The site on this target, a RICIN domain-containing protein from Halobacteria, mixes acidic side chains with broad aromatic rings. A binder has to cover the rings while giving the nearby carboxylates polar partners, since burying a charge without one is costly. The starting design is a 92-residue helical minibinder.

Target sequence: MSEGTYRLTNANSGKFLEVANADTSDGANVRQYADTGHPCQEWDVSANGDGTYTFTNANSGKFLEVAGAGTSDGDNVRQYADTGSPCQDWIVLDNGDGTVSLENANSGKVAEVYEASTADGANVVQWSSNGGAWQRWNLQQI

Starting binder sequence: QVNLSRNQIHSILLHALQYVKEFSGEEVLSKEEEARVVDVLAGNPEKAAELRALKDELKELFENIDDPEANEQFKVVMQEFIEFVQEALALQ

A model of the two together, with the target as the first chain:
Amino acid sequence: MSEGTYRLTNANSGKFLEVANADTSDGANVRQYADTGHPCQEWDVSANGDGTYTFTNANSGKFLEVAGAGTSDGDNVRQYADTGSPCQDWIVLDNGDGTVSLENANSGKVAEVYEASTADGANVVQWSSNGGAWQRWNLQQI
Amino acid sequence: QVNLSRNQIHSILLHALQYVKEFSGEEVLSKEEEARVVDVLAGNPEKAAELRALKDELKELFENIDDPEANEQFKVVMQEFIEFVQEALALQ
Repeated sequence: MSEGTYRLTNANSGKFLEVANADTSDGANVRQYADTGHPCQEWDVSANGDGTYTFTNANSGKFLEVAGAGTSDGDNVRQYADTGSPCQDWIVLDNGDGTVSLENANSGKVAEVYEASTADGANVVQWSSNGGAWQRWNLQQI
Repeated sequence: QVNLSRNQIHSILLHALQYVKEFSGEEVLSKEEEARVVDVLAGNPEKAAELRALKDELKELFENIDDPEANEQFKVVMQEFIEFVQEALALQ
């Protein structure tokens, strides 16, 4: 995956991965939302050099992570300051259909939109990979 | 509209199945049976809503699974869920 700034849309809903309400604080929630054009929907992707990547929100500078280094299905995805924890490291899996899945390096689980919702504000959590479109993301480099 | 989409039903079913698997180790449905249950529920909004309610109960109880009361109640709801999916399979 090329380093750079990306917008990510869920393959099921077409909605953008964002930090809710353009919040810049640690622990602010990550969700899907319709295109607002706001930098909270943009992610700076950096390679760690070991096959993992970090995703930092362009608005806040904070890292996409699984809250509390959780390893359970349903654990929340949020932003947080750099902690050095592998819960802030992601493997970008090529699905072979033009989409990717985002596997958390700590848990081995993938980012999904909760219950395959198509609604604005629907939450993003980690879950065991099941091949569903709600676990797949389109990348658009900007 | 309150009707759940096919993908929503499928995701909700997979969540319920995963909670049961984590608790009991049991694979309740084959992949083929999973697809058949989704087909039945896509045609029946009341049953689809019932599935979501069962999944929400399993989730809440599983999050507290170390509490003995929640642990015992999980077994009850798990059995209700198993019977629910077996009934859906029988509607073929």

On the target, E112 and W127 lie in strands, while N12, D73, Y114, E115, A116, S117, N130, G132 and W134 lie in loops. The binder lays helix 1 across this surface, and helix 3 reaches the target's Y114 and E115. All structures and binding outcomes here are computed, not measured. Each mutant is made from, and compared with, the best design so far, called the reference.

## Mutant 1: Q18D and R52H

Do Q18D and R52H together disrupt the binder's association with the target?

Prediction: No, association is promoted.

On helix 1, Q18 hydrogen-bonds to the target's D73 and rests against its W127. D18 hydrogen-bonds to W127 instead, though it brings a like charge near D73. On helix 3, R52's salt bridge with the target's E115 gives way to a hydrogen bond and packing from H52. Neither change can be credited alone, and both enter the reference.

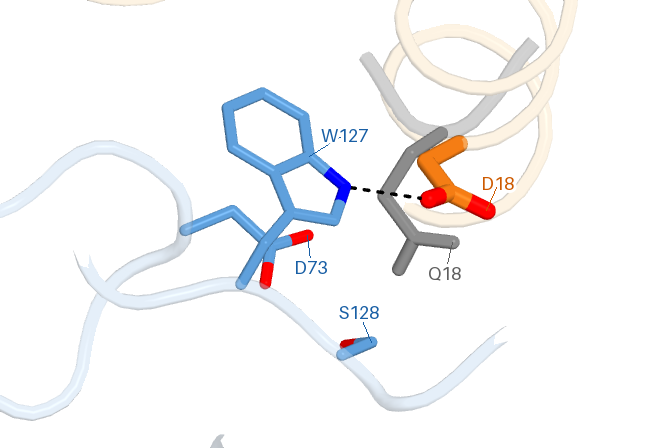
Q18D with the target's D73, W127 and S128; the old side chain is gray, the new one orange and the target's residues blue. Here and below, any dashes link polar atoms that lie close in one sampled model; the description keeps to bonds found in a majority of the models.

## Mutant 2: D18F

We need a binder at least as good as the reference. Does D18F clear that bar?

Prediction: No, it falls far short.

F18 lies against the target's D73 and W127 but cannot keep the hydrogen bond to W127. Removing the like charge evidently does not make up for this, perhaps because a nonpolar ring now covers D73's carboxylate. D18 stays.

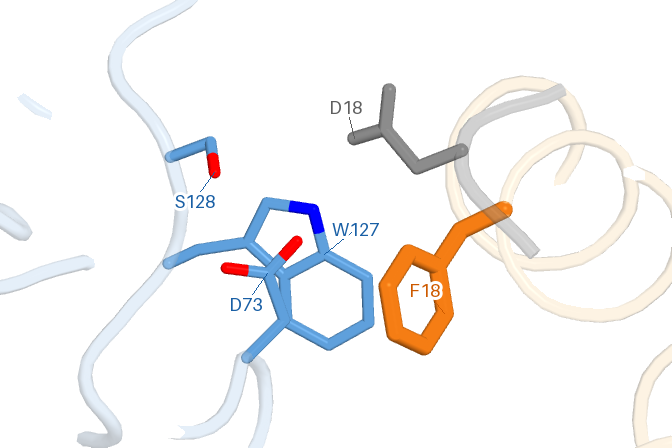
D18F beside the target's D73, W127 and S128.

## Mutant 3: D18E

What is the binding consequence of D18E?

Prediction: Reduced binding.

E18 keeps the negative charge near the target's D73, but only packs against W127, where D18 makes a hydrogen bond. One extra methylene probably carries the carboxylate out of bonding position. The reference keeps D18.

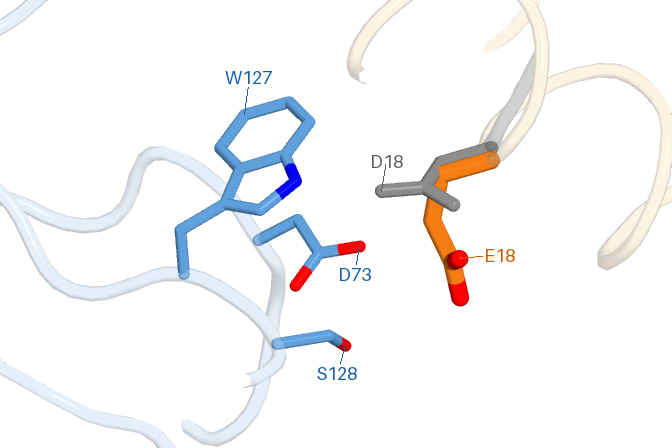
D18E with the target's D73, W127 and S128.

## Mutant 4: N7S and S11D

What verdict would you give N7S with S11D?

Prediction: Strongly unfavourable; binding goes down.

In the reference, helix 1's N7 hydrogen-bonds to the target's N12 and touches W134, while S11 nestles against the target's E115 and W134. The mutant cannot be placed reliably on the target. Serine may be too short to reach N12, and aspartate may repel E115, but the effects cannot be separated. Both changes are dropped.

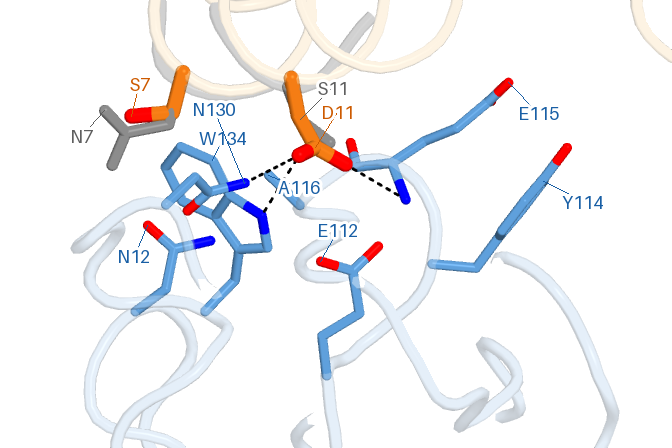
N7S and S11D amid target residues including N12, E115 and W134.

## Mutant 5: S11R

Does S11R disrupt association with the target?

Prediction: Yes, severely.

Arginine could in principle pair with the target's E115, yet no trustworthy binding pose emerges. The likely obstacle is size: the space that S11 occupies by E115 and W134 may not admit a long side chain. S11 is retained.

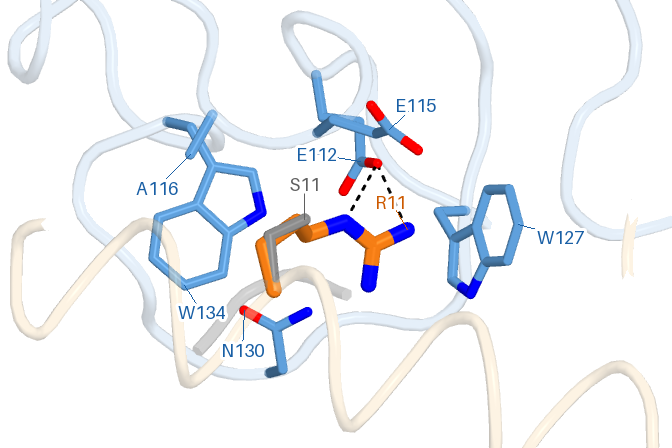
S11R among target residues including E112, E115 and W134.

## Mutant 6: I12M

Is I12M at least a match for the reference?

Prediction: No, it is far weaker.

At this helix 1 position, both isoleucine and methionine contact the target's E115, but their neighbours behave differently. The binder's S11 gains a hydrogen bond to W134, and its H15 and K55 now pack against E115. Meanwhile, the binder's H52 loses its hold on E115, and K55 loses its hydrogen bond to the target's Y114. Branched isoleucine may keep this loop better aligned with helix 3. I12 stays.

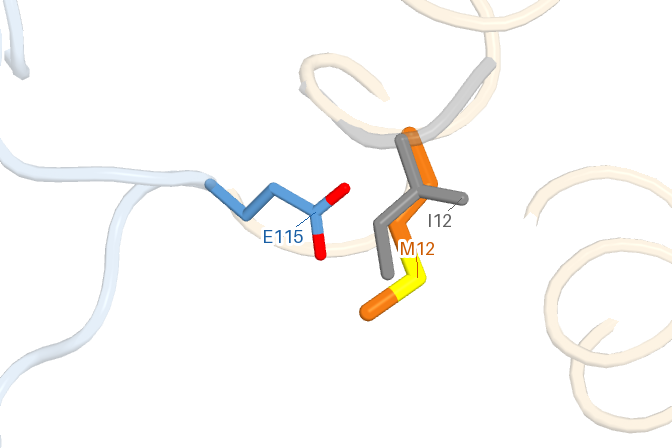
I12M next to the target's E115.

## Mutant 7: Q8S

What does Q8S do to binding?

Prediction: Enhanced binding.

Q8, on helix 1, simply leans on the target's A116. S8 hydrogen-bonds to the backbone of E115 and A116. A short hydroxyl side chain has little flexibility to lose on binding, which plausibly makes it an economical anchor for this loop. S8 joins the reference.

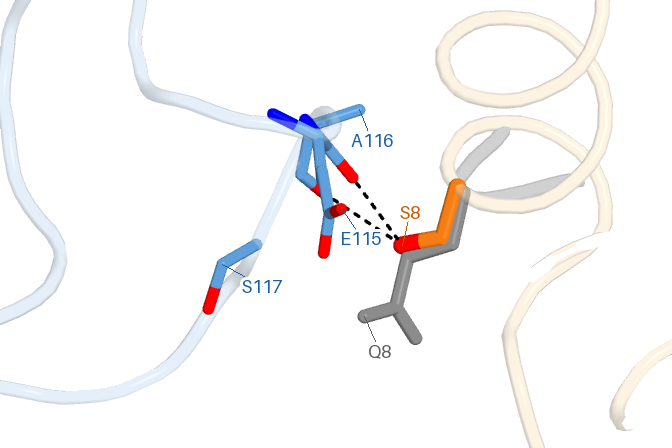
Q8S beside the target's E115, A116 and S117.

## Mutant 8: L14T and H15V

How would you judge L14T with H15V?

Prediction: Strongly unfavourable; binding drops.

In the middle of helix 1, L14 covers the target's N130 and W134, while H15 hydrogen-bonds to the target's E112 and contacts Y114 and W127. The mutant's placement is uncertain. Both replacements are smaller and beta-branched, which suits a helix poorly, and valine offers E112 no partner. Either change could be responsible, and neither is kept.

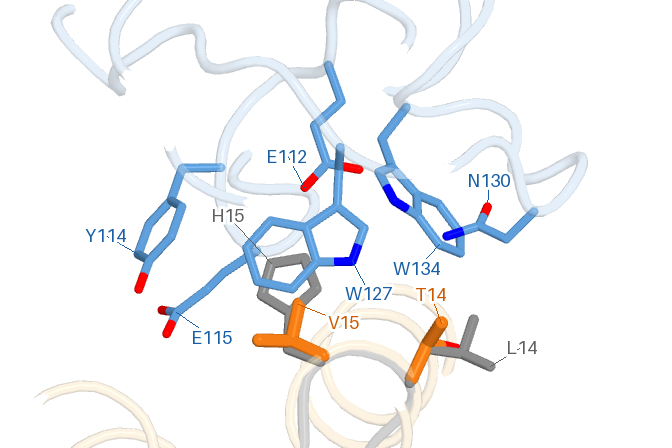
L14T and H15V laid onto the earlier design's pose, with target residues including E112, W127 and W134.

## Mutant 9: L14H

Does L14H disrupt association?

Prediction: Yes, association is weakened.

H14 touches the same target residues as L14, N130 and W134, so the contacts alone do not explain the loss. A polar imidazole may cost more to bury than leucine, and it gains no hydrogen bond in return. L14 remains.

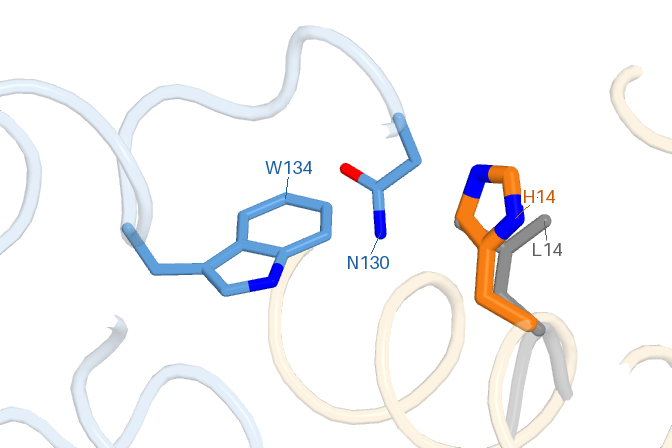
L14H against the target's N130 and W134.

## Mutant 10: H10R

Does H10R meet the standard set by the reference?

Prediction: Yes, and surpasses it.

Both side chains lie against the target's W134 from helix 1, so no new contact accounts for the gain. Arginine can make a cation–π interaction with tryptophan, and its charge suits an acidic target, but these are only possible reasons. R10 is carried forward.

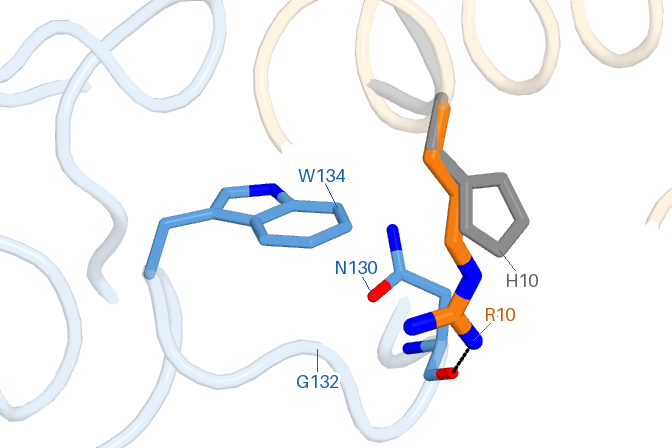
H10R with the target's N130, G132 and W134.

## Mutant 11: S11H

What is the binding consequence of S11H?

Prediction: Greatly reduced binding.

With a ring in place of serine beside the target's E115 and W134, the binder has no dependable pose. Histidine is shorter than arginine and usually neutral, so crowding is a likelier shared cause than charge. S11 stays.

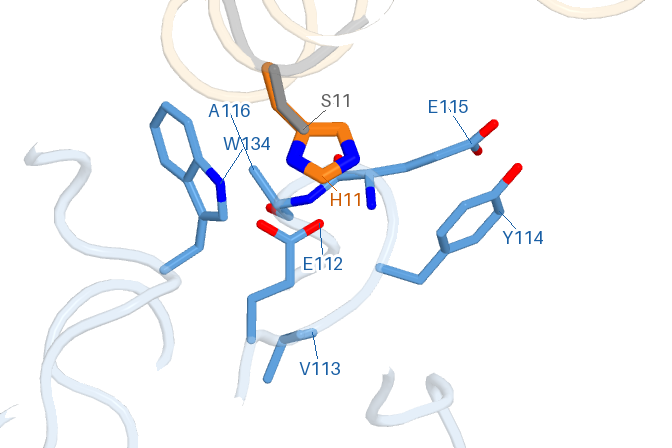
S11H surrounded by target residues including Y114, E115 and W134.

## Mutant 12: S8K

What verdict does S8K earn?

Prediction: Unfavourable; binding goes down.

K8 forms a salt bridge with the target's E115 but gives up serine's hydrogen bonding to the backbone of E115 and A116. A flexible ion pair appears to be worth less here than a close hold on the main chain, which the original glutamine also lacks. S8 is kept.

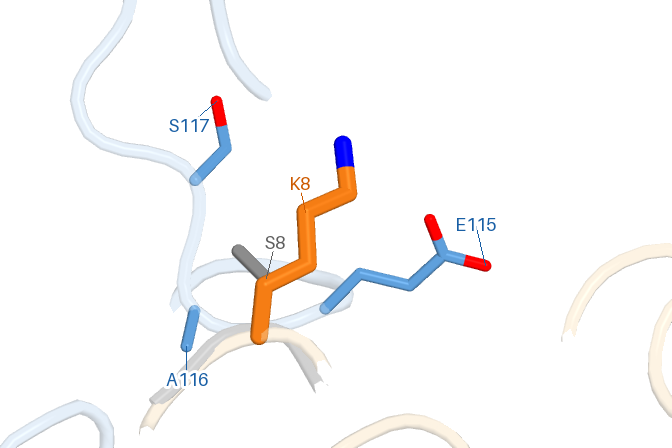
S8K near the target's E115, A116 and S117.

## Mutant 13: K59E

Does K59E disrupt the binder's association with the target?

Prediction: Yes, to a large degree.

K59, on helix 3, only grazes the target's Y114, whereas E59 hydrogen-bonds to it. That added bond does not explain a loss. One possibility is that reversing the charge is costly near an acidic site, especially with the binder's D56 already close to the target's E115. K59 remains.

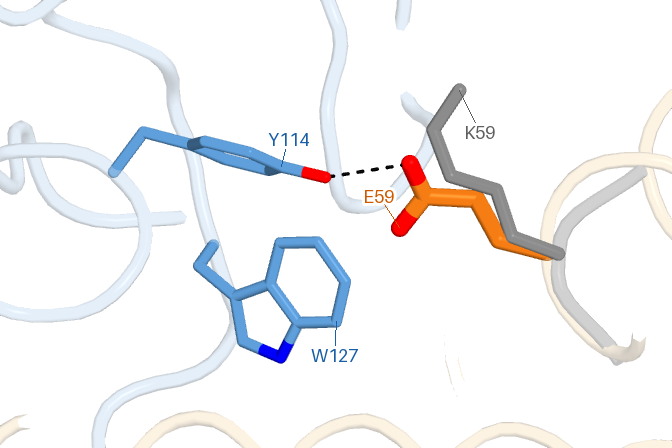
K59E with the target's Y114 and W127.

## Mutant 14: H15L

Does H15L bind at least as well as the reference?

Prediction: No, it falls far short.

No reliable complex is obtained. Leucine suits a helix and could cover the target's Y114 and W127, but it cannot replace H15's hydrogen bond to E112. Valine has the same shortcoming, suggesting that this position needs a polar partner for the carboxylate as well as packing. H15 stays.

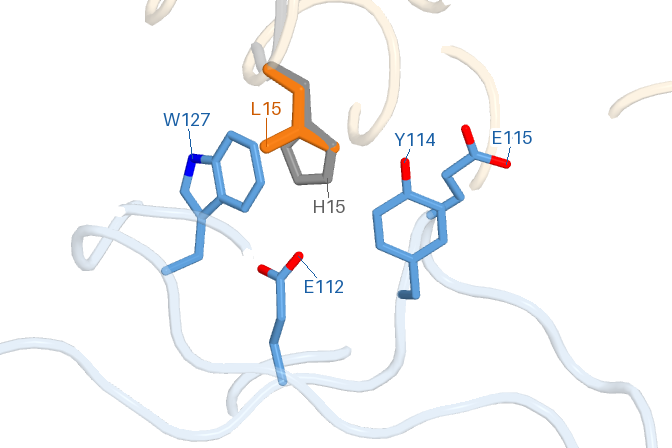
H15L laid onto the earlier design's pose, with the target's E112, Y114, E115 and W127.

## Mutant 15: N7W and H52R

What do N7W and H52R together do to binding?

Prediction: Greatly reduced binding.

In the reference, N7 hydrogen-bonds to the target's N12 and touches W134, and H52 engages the target's E115. The mutant has no convincing pose. Because the starting design accommodates R52, bulky W7 is the likelier culprit, though it is not tested alone. Both changes are discarded.

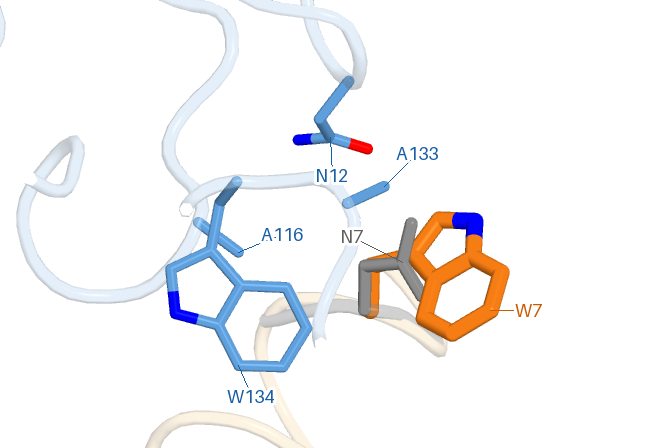
N7W beside the target's N12, A116, A133 and W134.

## Mutant 16: S11R

What is the verdict on S11R now that the reference carries S8 and R10?

Prediction: Strongly unfavourable; binding goes down.

Replacing the serine next to the target's E115 and W134 again leaves the binder's position unresolved. The neighbouring changes do not seem to make room for arginine, and S11 is retained.

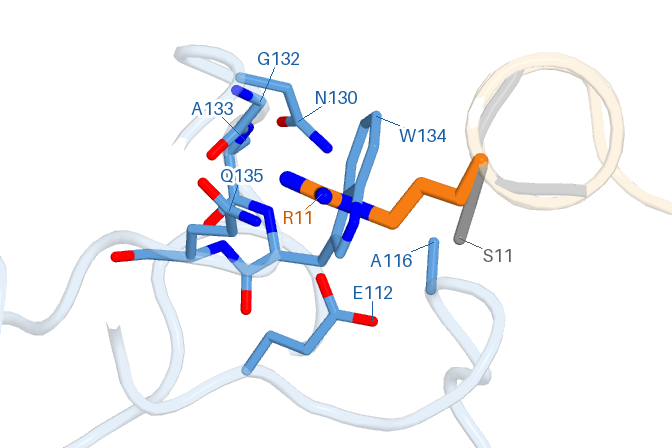
S11R laid onto the earlier design's pose, with target residues including E112, N130 and W134.

## Mutant 17: S11A and K59M

Do S11A and K59M together disrupt association?

Prediction: Yes, markedly.

A11 touches the target's E115 and W134 just as serine does, and M59, like lysine, only brushes the target's Y114. The contacts leave the drop unexplained. Losing the hydroxyl at 11, the positive charge at 59, or both could matter. Neither change is adopted.

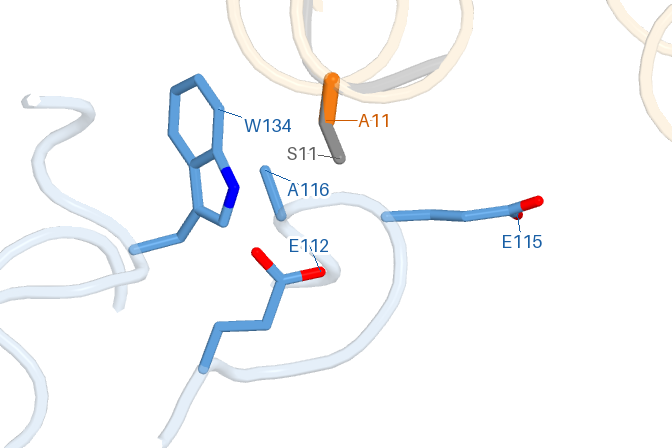
S11A with the target's E112, E115, A116 and W134.

## What this target wants

The best design is mutant 10, which carries Q8S, H10R, Q18D and R52H. It is predicted to bind far better than the start, and its modelled interface is confident.

Final binder sequence: QVNLSRNSIRSILLHALDYVKEFSGEEVLSKEEEARVVDVLAGNPEKAAELHALKDELKELFENIDDPEANEQFKVVMQEFIEFVQEALALQ

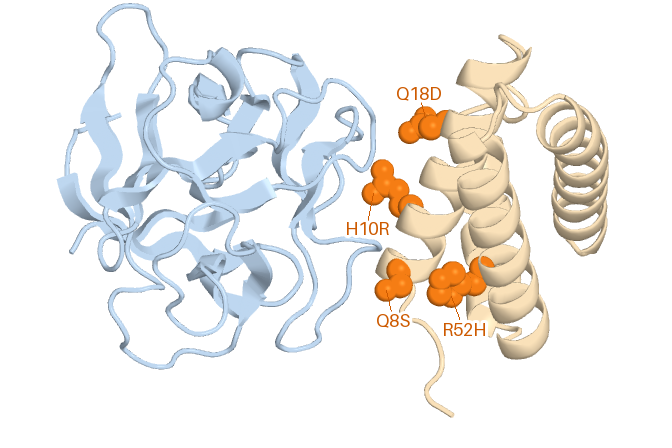
The final complex, with the target pale blue, the binder pale orange and side chains that differ from the start as orange spheres.

The predictions favor a closely fitted helix 1. They prefer serine at binder position 8, bonded to the target's loop backbone, and serine at 11, beside E115 and W134. The target's W134 is covered by the binder's N7, R10 and L14, with arginine preferred to histidine at 10 and nonpolar leucine to histidine at 14. Position 12 favors isoleucine over methionine. Position 15 favors histidine, which bonds to the target's E112 while packing on its aromatic rings. At 18, a short aspartate bonded to the target's W127 outperforms glutamate and phenylalanine, and the binder's Y19 adds packing on the same tryptophan.

From helix 3, H52 and K55 give the target's E115 polar partners, and K55 also bonds to Y114, although the benefit of H52 is never isolated. Lysine is the best-supported choice at 59.

The predictions argue against bulk at 11, a purely nonpolar side chain at 15, a long side chain at 8, and glutamate at 59. They also warn against assuming that a new salt bridge or hydrogen bond is a gain, since its value depends on what the old side chain provided.